Client: The target is the large ribosomal subunit protein uL24 from Borreliella burgdorferi. Its site is made of loops and strands rich in lysine and arginine, with a small hydrophobic patch. The binder is a 92-residue minibinder.

Target sequence: MKTKLKIGDSVKILSGKDRGRIGKIASINRKKNKVIVESCNMVKKVIKARTPQEKGRIIDKEAAIDISNVMIFVKGTSSRLGIRFENNEKIRYLKKNGQRI

Starting binder sequence: SIRRFVLRLYRFYRREYYINKQQYRNVLQDLKDVIAVYYEAIAKGKPKKLVRDQLEDVYSDISSLRYQKRMIRRLKRVVRALKREARILGVI

Structure prediction before any mutation:
Amino acid sequence: MKTKLKIGDSVKILSGKDRGRIGKIASINRKKNKVIVESCNMVKKVIKARTPQEKGRIIDKEAAIDISNVMIFVKGTSSRLGIRFENNEKIRYLKKNGQRI
Amino acid sequence: SIRRFVLRLYRFYRREYYINKQQYRNVLQDLKDVIAVYYEAIAKGKPKKLVRDQLEDVYSDISSLRYQKRMIRRLKRVVRALKREARILGVI
């Protein structure tokens, strides 16, 4: 399991229309290397009718963001993450100040 | 107005271009760091699960580099086109 970013982490959006916005990671797609951040990167999605009796509709949905375009945000600070080993465990730390998270 | 709209777009995408160039450099530096940690894990005989988990972080950074390079190319083309339009309109 990848240990750098986790579901529930607060992250800062680094590019695009939502640059600077803070949100929580709702899901992570490891295969595509993307994350969904709550209420960020909103797009319109068309839901097509499956049968002649159904009407299509448009909904708002968070589009995926590449992992490189978000940065962990802890206690008012955004920083790149580092990894080190302590007692056979992978530990995440903020590269900016060395603080373990 | 069209002049103000074109100027706003040019400035927005120019900024996006430089942001993505900086993101590429940051991911490249991070990749070097995660590779070093991966080899440290092997050298110290860490459990296979930790080694494999660290290797996935390496692949994630490689994927991000490819993504950022593709975005830089696209943004460069957009910025060039907008720069040309802004010059024709006399706003830069």
């Amino acid at each position: 399991m990848k240990t750098k970013l986790k579901i529930g982490d607060s992250v800062k959006i680094l590019s695009g229309k939502d640059r600077g916005r803070i949100g929580k990671i709702a899901s992570i797609n490891r295969k595509k290397n993307k994350v969904i951040v709550e209420s960020c990167n909103m797009v319109k999605k068309v839901i097509k009718a499956r049968t002649p009796q159904e009407k299509g509709r448009i909904i708002d949905k968070e589009a995926a963001i590449d992992i490189s375009n978000v940065m962990i945000f802890v206690k008012g600070t955004s920083s790149r993450l580092g990894i080190r080993f302590e007692n056979n465990e992978k530990i995440r730390y903020l590269k900016k100040n060395g603080q373990r998270i | 107005s069209i002049r103000r709209f074109v100027l706003r777009l040019y400035r927005f995408y120019r900024r996006e271009y430089y942001i993505n160039k900086q993101q590429y450099r940051n991911v490249l530096q991070d990749l070097k760091d995660v590779i070093a940690v991966y080899y440290e894990a092997i050298a110290k005989g860490k459990p296979k699960k930790l080694v494999r988990d660290q290797l996935e972080d390496v692949y994630s950074d490689i994927s991000s580099l490819r993504y950022q390079k593709r975005m830089i190319r696209r943004l460069k083309r957009v910025v060039r086109a907008l720069k040309r339009e802004a010059r024709i309109l006399g706003v830069i």

How do they meet?

Consultant: Every structure and outcome here is a computed view of the interface, with no laboratory measurement behind it. The binder's first helix runs from the target's Ser15 to Arg19 loop, past Arg80 and Lys95, to Phe85. Its second helix returns along the target's Lys90 and N-terminus toward Asn33, Asp66 and Ser68. The starting design is our baseline until another beats it.

Client: What happens with binder Ala41 to Met, late in the first helix?

Consultant: It comes out about level in the prediction, so Ala stays. Both side chains rest against target Phe85. With Met, binder Glu40 also reaches that ring while Leu50 leaves it, suggesting that the extra bulk merely redistributes the packing.

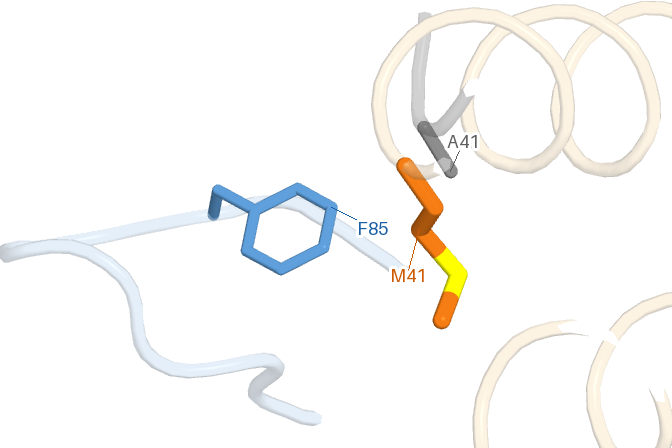
Binder Ala41 to Met beside target Phe85, with the old side chain gray, the new one orange and the target blue. Each close-up shows one of several predicted models, with close polar atoms joined by dashes; only those that persist from model to model count as bonds in the text.

Client: And Phe12 to Leu, near the other end of that helix?

Consultant: That design comes out behind in the prediction, and Phe is kept. The ring lies against target Gly16, whereas Leu finds no lasting contact. Glycine leaves its backbone exposed, and a broad, flat ring probably covers it better than a shorter, branched side chain.

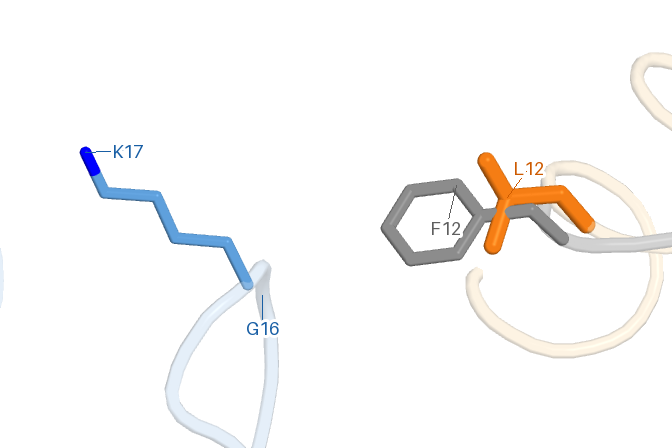
Binder Phe12 to Leu, with target Gly16 and Lys17.

Client: What about Glu16 to Asp, one turn along?

Consultant: Asp comes out ahead in the prediction and joins the baseline. Either acid sits against target Ser15 and hydrogen bonds to the Gly16 backbone, so the contacts don't explain the gain. Possibly the shorter side chain gives up less freedom to hold the same position.

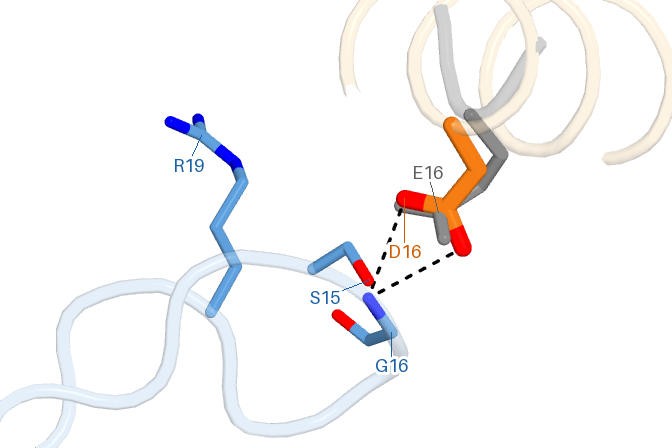
Binder Glu16 to Asp, with target Ser15, Gly16 and Arg19.

Client: Suppose Ala41 to Gly is paired with Lys46 to Val, in the binder's connecting loop.

Consultant: The prediction is about even, and neither edit is kept. Gly only grazes target Phe85, while Val leans on the ring as Lys did. Binder Val37 gains contact with target Ile83, which may offset the missing methyl group.

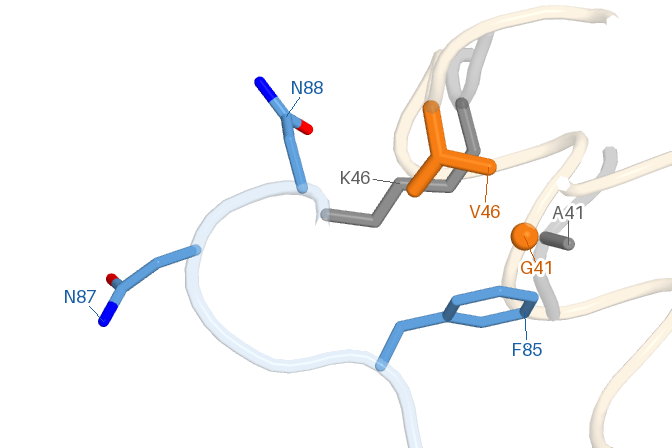
Binder Lys46 to Val and Ala41 to Gly, with target Phe85, Asn87 and Asn88.

Client: How does Asp61 to Val fare, in the second helix?

Consultant: It comes out far behind in the prediction, so Asp stays. Asp only brushes target Lys4, yet with Val the binder can no longer be placed reliably. So faint a contact explains little, though the acid may help balance this positive region, and Val is a modest helix former.

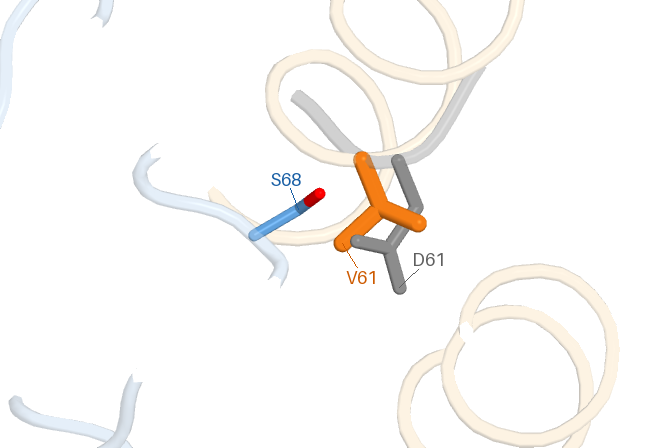
Binder Asp61 to Val, with the old binder overlaid on the new pose and target Ser68 drawn.

Client: Take Arg11 to Asn in the first helix with Ser64 to Asn in the second.

Consultant: This pair lands far behind the baseline and is dropped. Binder position 11 has no stable contact either way. Ser64 hydrogen bonds to target Asn33 and Asp66, but Asn keeps only the Asn33 bond. The larger amide may fit poorly, or Asn may weaken either helix; the two edits can't be separated.

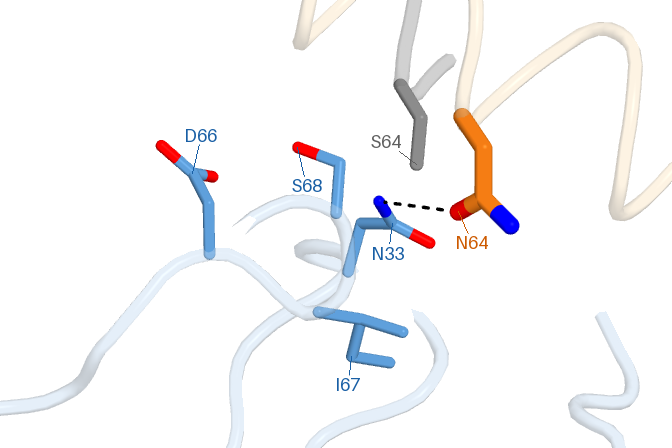
Binder Ser64 to Asn, with target Asn33, Asp66, Ile67 and Ser68.

Client: What of Asp33 to Glu in the first helix, plus Ser60 to Trp in the second?

Consultant: The prediction puts them far behind, leaving the baseline as it is. Glu preserves the salt bridge to target Lys95. Trp trades serine's hydrogen bonds to target Asn33 for packing against Lys2, Arg30, Asn33 and Ile67. Crowding by the big ring is plausible, although Trp isn't seen alone.

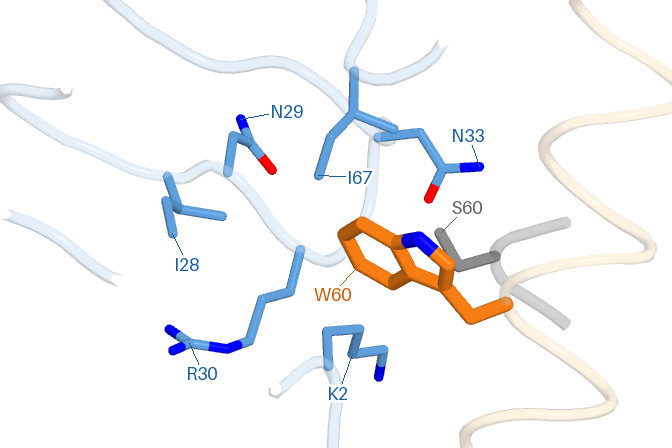
Binder Ser60 to Trp, with target Lys2, Arg30, Asn33 and Ile67.

Client: And Ser60 to Asp by itself?

Consultant: It comes out behind in the prediction, so Ser remains. Asp forms a salt bridge with target Arg30, and its backbone still bonds to target Asn33, but the side-chain bond there disappears. The new pairing may not repay the cost of stripping water from a charged group.

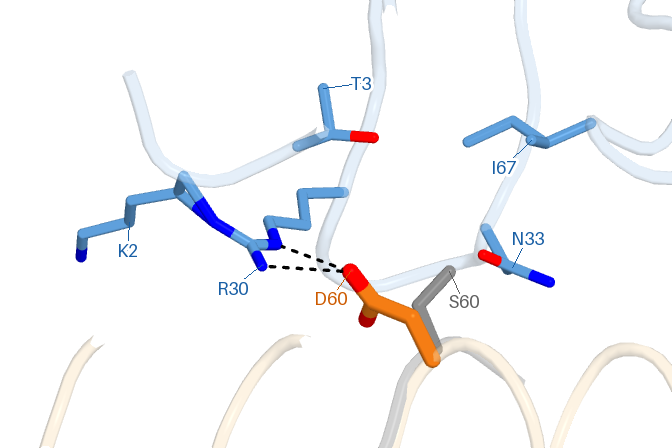
Binder Ser60 to Asp, with target Lys2, Arg30 and Asn33.

Client: In the middle of the first helix, what does Asn26 to Asp do?

Consultant: It roughly ties the baseline and isn't adopted. Asn lies against target Arg80, whereas Asp hardly reaches it. Placing an acid near an arginine doesn't guarantee a salt bridge.

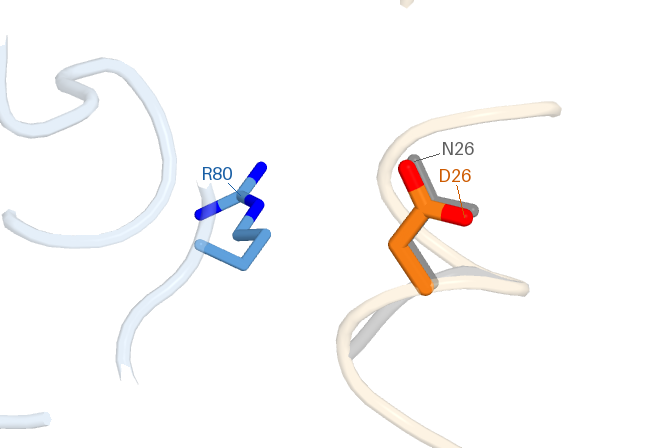
Binder Asn26 to Asp, with target Arg80.

Client: How about Gln23 to Glu, a turn earlier?

Consultant: The prediction is level again, and Gln stays. Gln touches target Leu14 and hydrogen bonds to the Ser68 backbone. Glu gives those up for a salt bridge with target Arg80, apparently an even exchange.

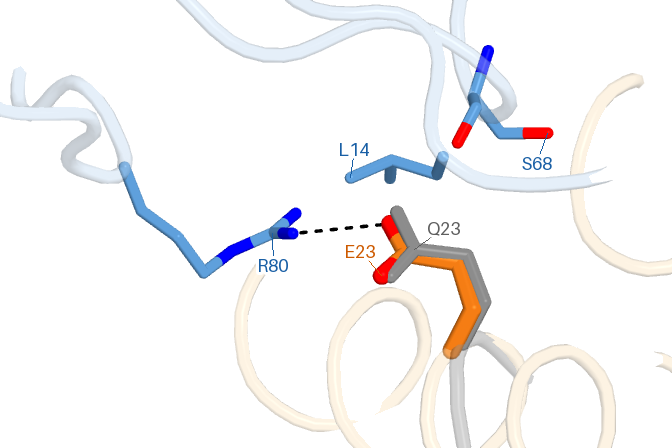
Binder Gln23 to Glu, with target Leu14, Ser68 and Arg80.

Client: What follows from Asp57 to Thr, in the second helix?

Consultant: This design comes out ahead in the prediction and becomes the baseline, carrying Asp16 and Thr57. Asp makes a salt bridge with target Lys90. Thr hydrogen bonds to that lysine instead, bonds to the target's Lys2 backbone and nestles against Lys4. Lysine has a long hydrocarbon stem, which threonine's methyl group may suit better than a carboxylate does.

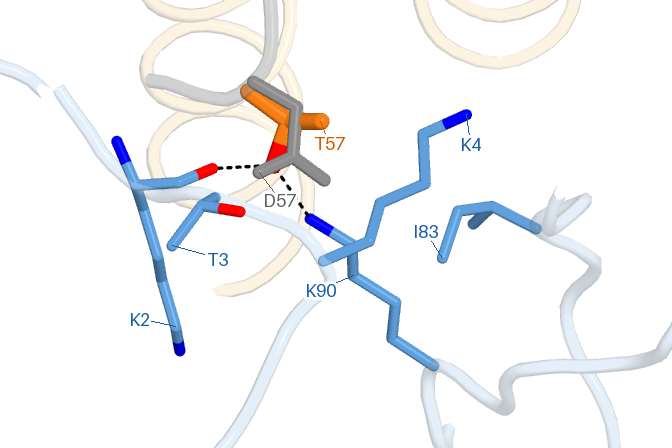
Binder Asp57 to Thr, with target Lys2, Lys4 and Lys90.

Client: Then Thr57 to Ile?

Consultant: The two come out about even, so Thr is retained. Ile loses the hydrogen bonds but rests against target Lys2 and Lys4. That suggests packing by a branched side chain can serve here without a hydroxyl.

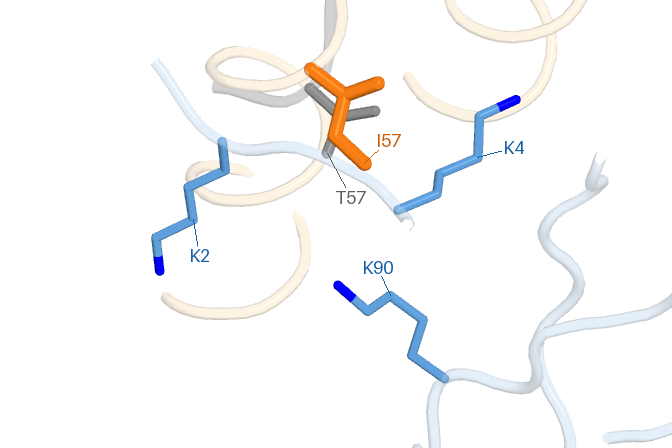
Binder Thr57 to Ile, with target Lys2, Lys4 and Lys90.

Client: Consider Arg15 to Glu together with Asn26 to Asp, both in the first helix.

Consultant: Together they fall behind in the prediction and are set aside. Glu replaces a like-charge encounter with target Arg19 by a salt bridge. However, Asp26 slips away from target Arg80, and binder Asp30 loses its bridge to that arginine. Those losses may outweigh the gain, but Asp26 alone is neutral on an earlier baseline, so the cause is uncertain.

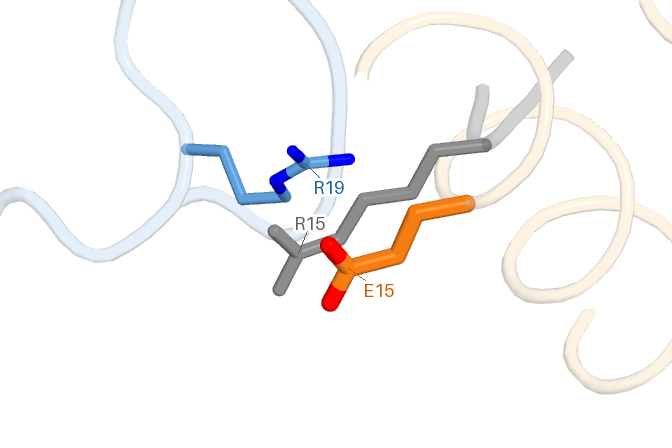
Binder Arg15 to Glu, with target Arg19.

Client: And Thr57 to Asn with Ser64 to Asn, in the second helix?

Consultant: That comes out far behind, and the baseline holds. Thr57 engages target Lys2, Lys4 and Lys90, and Ser64 bonds to target Asn33, but the edited binder has no dependable placement to compare. Asn64 also features in the earlier pair that fares badly, making it a suspect without isolating it.

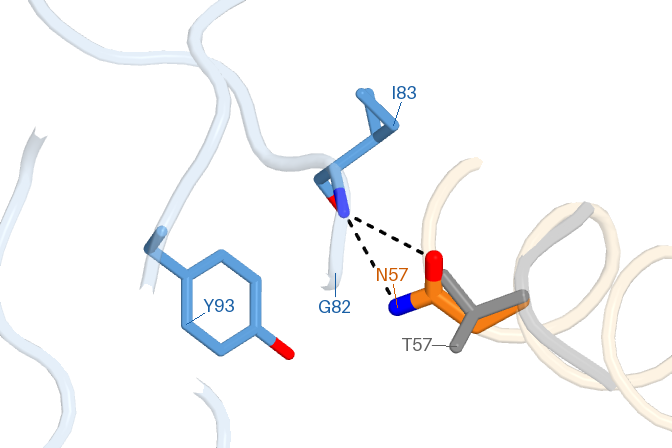
Binder Thr57 to Asn, with the old binder overlaid on the new pose and target Gly82, Ile83 and Tyr93 drawn.

Client: What about Leu50 to Lys, early in the second helix?

Consultant: Lys ends up far behind in the prediction, so Leu stays. Leu sits against target Phe85 and Asn88, while Lys finds no steady partner. A positive charge is probably unwelcome beside a hydrophobic patch with target Lys90 nearby.

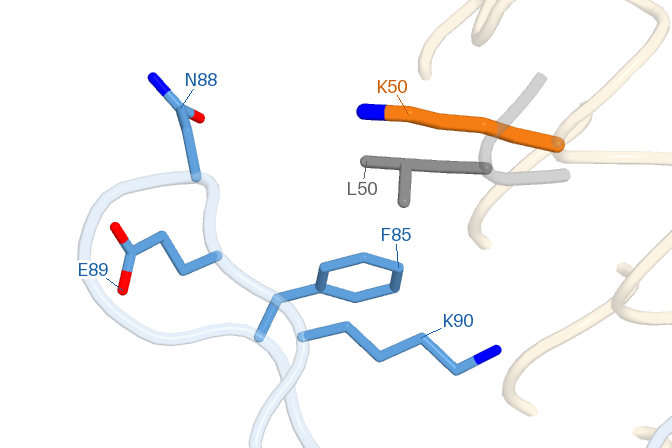
Binder Leu50 to Lys, with target Phe85, Asn88, Glu89 and Lys90.

Client: Suppose Arg15 to Glu comes with Val34 to Asp, also in the first helix.

Consultant: The pair comes out slightly ahead in the prediction, and both enter the baseline. Glu15 again turns a like-charge approach to target Arg19 into a salt bridge. Val34 only skims target Lys4, whereas Asp forms a salt bridge with it. Both suit the positive surface, but neither can take the credit alone.

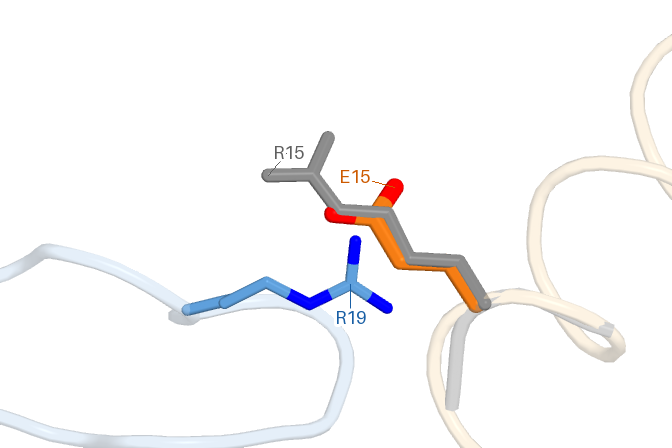
Binder Arg15 to Glu, beside target Arg19.

Client: How does Ser60 to Ile compare?

Consultant: It comes out level, and Ser is kept. Ile gives up the hydrogen bonds to target Asn33 and leans on target Lys2. Those bonds therefore seem replaceable, so the setback with Asp may reflect its charge, and any harm from Trp its size.

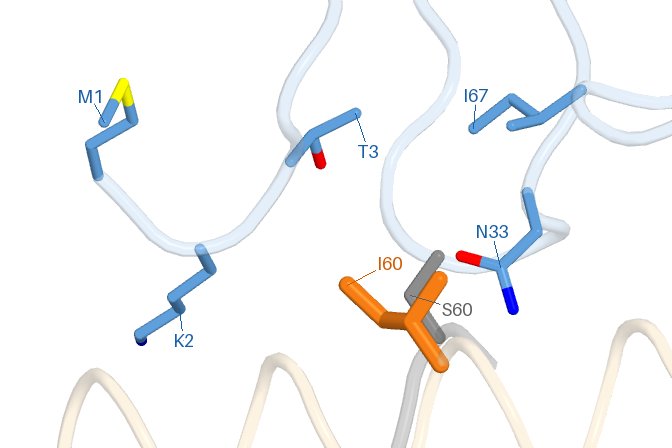
Binder Ser60 to Ile, with target Lys2, Asn33 and Ile67.

Client: And Leu50 to Ala?

Consultant: The prediction hardly moves, so Leu remains. Ala loses the contacts with target Phe85 and Asn88, just as Lys does. Lysine's large penalty therefore seems to come from what it introduces, more than from the missing leucine.

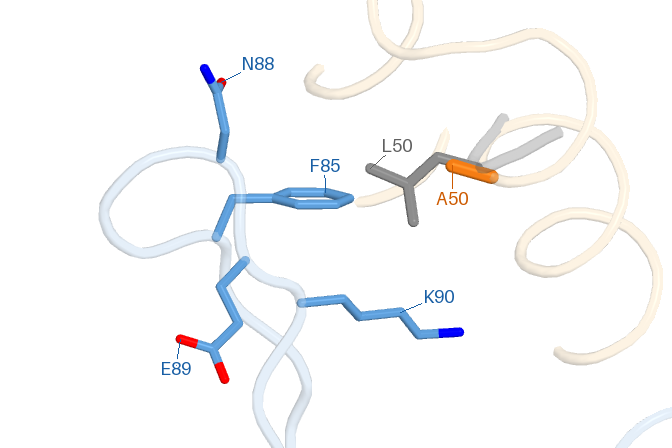
Binder Leu50 to Ala, with target Phe85, Asn88, Glu89 and Lys90.

Client: What does Tyr67 to Lys do, farther along the second helix?

Consultant: It draws about even with the baseline and isn't kept. Tyr lies on target Asp66 and hydrogen bonds to Asn69. Lys keeps the Asp66 contact, adds a salt bridge to it and bonds to the target backbone at Lys32 and Asn33. Meanwhile binder Gln68 loses its packing on target Ser68 and its bond to Asn69, perhaps cancelling the benefit.

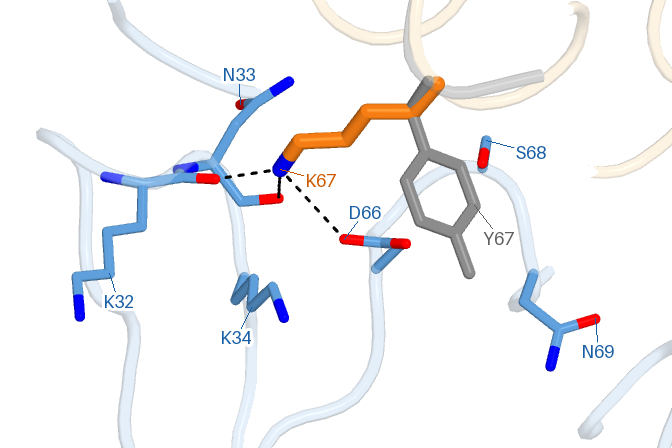
Binder Tyr67 to Lys, with target Lys32, Asn33, Asp66, Ser68 and Asn69.

Client: Which design stands highest overall?

Consultant: The one carrying Arg15 to Glu, Glu16 to Asp, Val34 to Asp and Asp57 to Thr. It comes out far ahead of the start in the prediction, with a confidently modelled interface.

Its sequence: SIRRFVLRLYRFYREDYYINKQQYRNVLQDLKDDIAVYYEAIAKGKPKKLVRDQLETVYSDISSLRYQKRMIRRLKRVVRALKREARILGVI

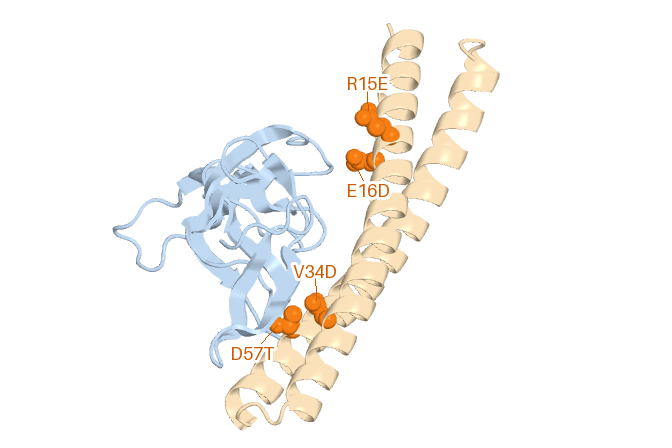
The whole final complex, with the target pale blue, the binder pale orange and the side chains that differ from the start as orange spheres.

Client: So what does this target want from a binder?

Consultant: The predictions favor well-placed acids along the first helix: binder Glu15 and Asp16 facing target Arg19, Asp30 facing target Arg80 and Lys95, Asp33 facing target Lys95, and Asp34 facing target Lys4. At binder position 16, the shorter acid is preferred. They also favor Phe over Leu at binder position 12, lying across target Gly16. Binder Val37, Ala41, Lys46 and Leu50 surround target Phe85, with some latitude in size at 41, 46 and 50.

On the second helix, they favor an uncharged, branched residue, Thr or Ile, at 57 against the target's N-terminal lysines, with Ser or Ile at 60 and Asp retained at 61. Binder Ser64 is the safer choice beside target Asn33, while either Tyr or Lys at 67 suits target Asp66.

They disfavor Lys at binder position 50, Asp at 60 and Val at 61. Trp at 60 and Asn at 64 deserve caution, though both appear only in paired edits. Even on this positive site, a new salt bridge doesn't assure stronger predicted binding, so each acid should be weighed against the packing and hydrogen bonds it displaces.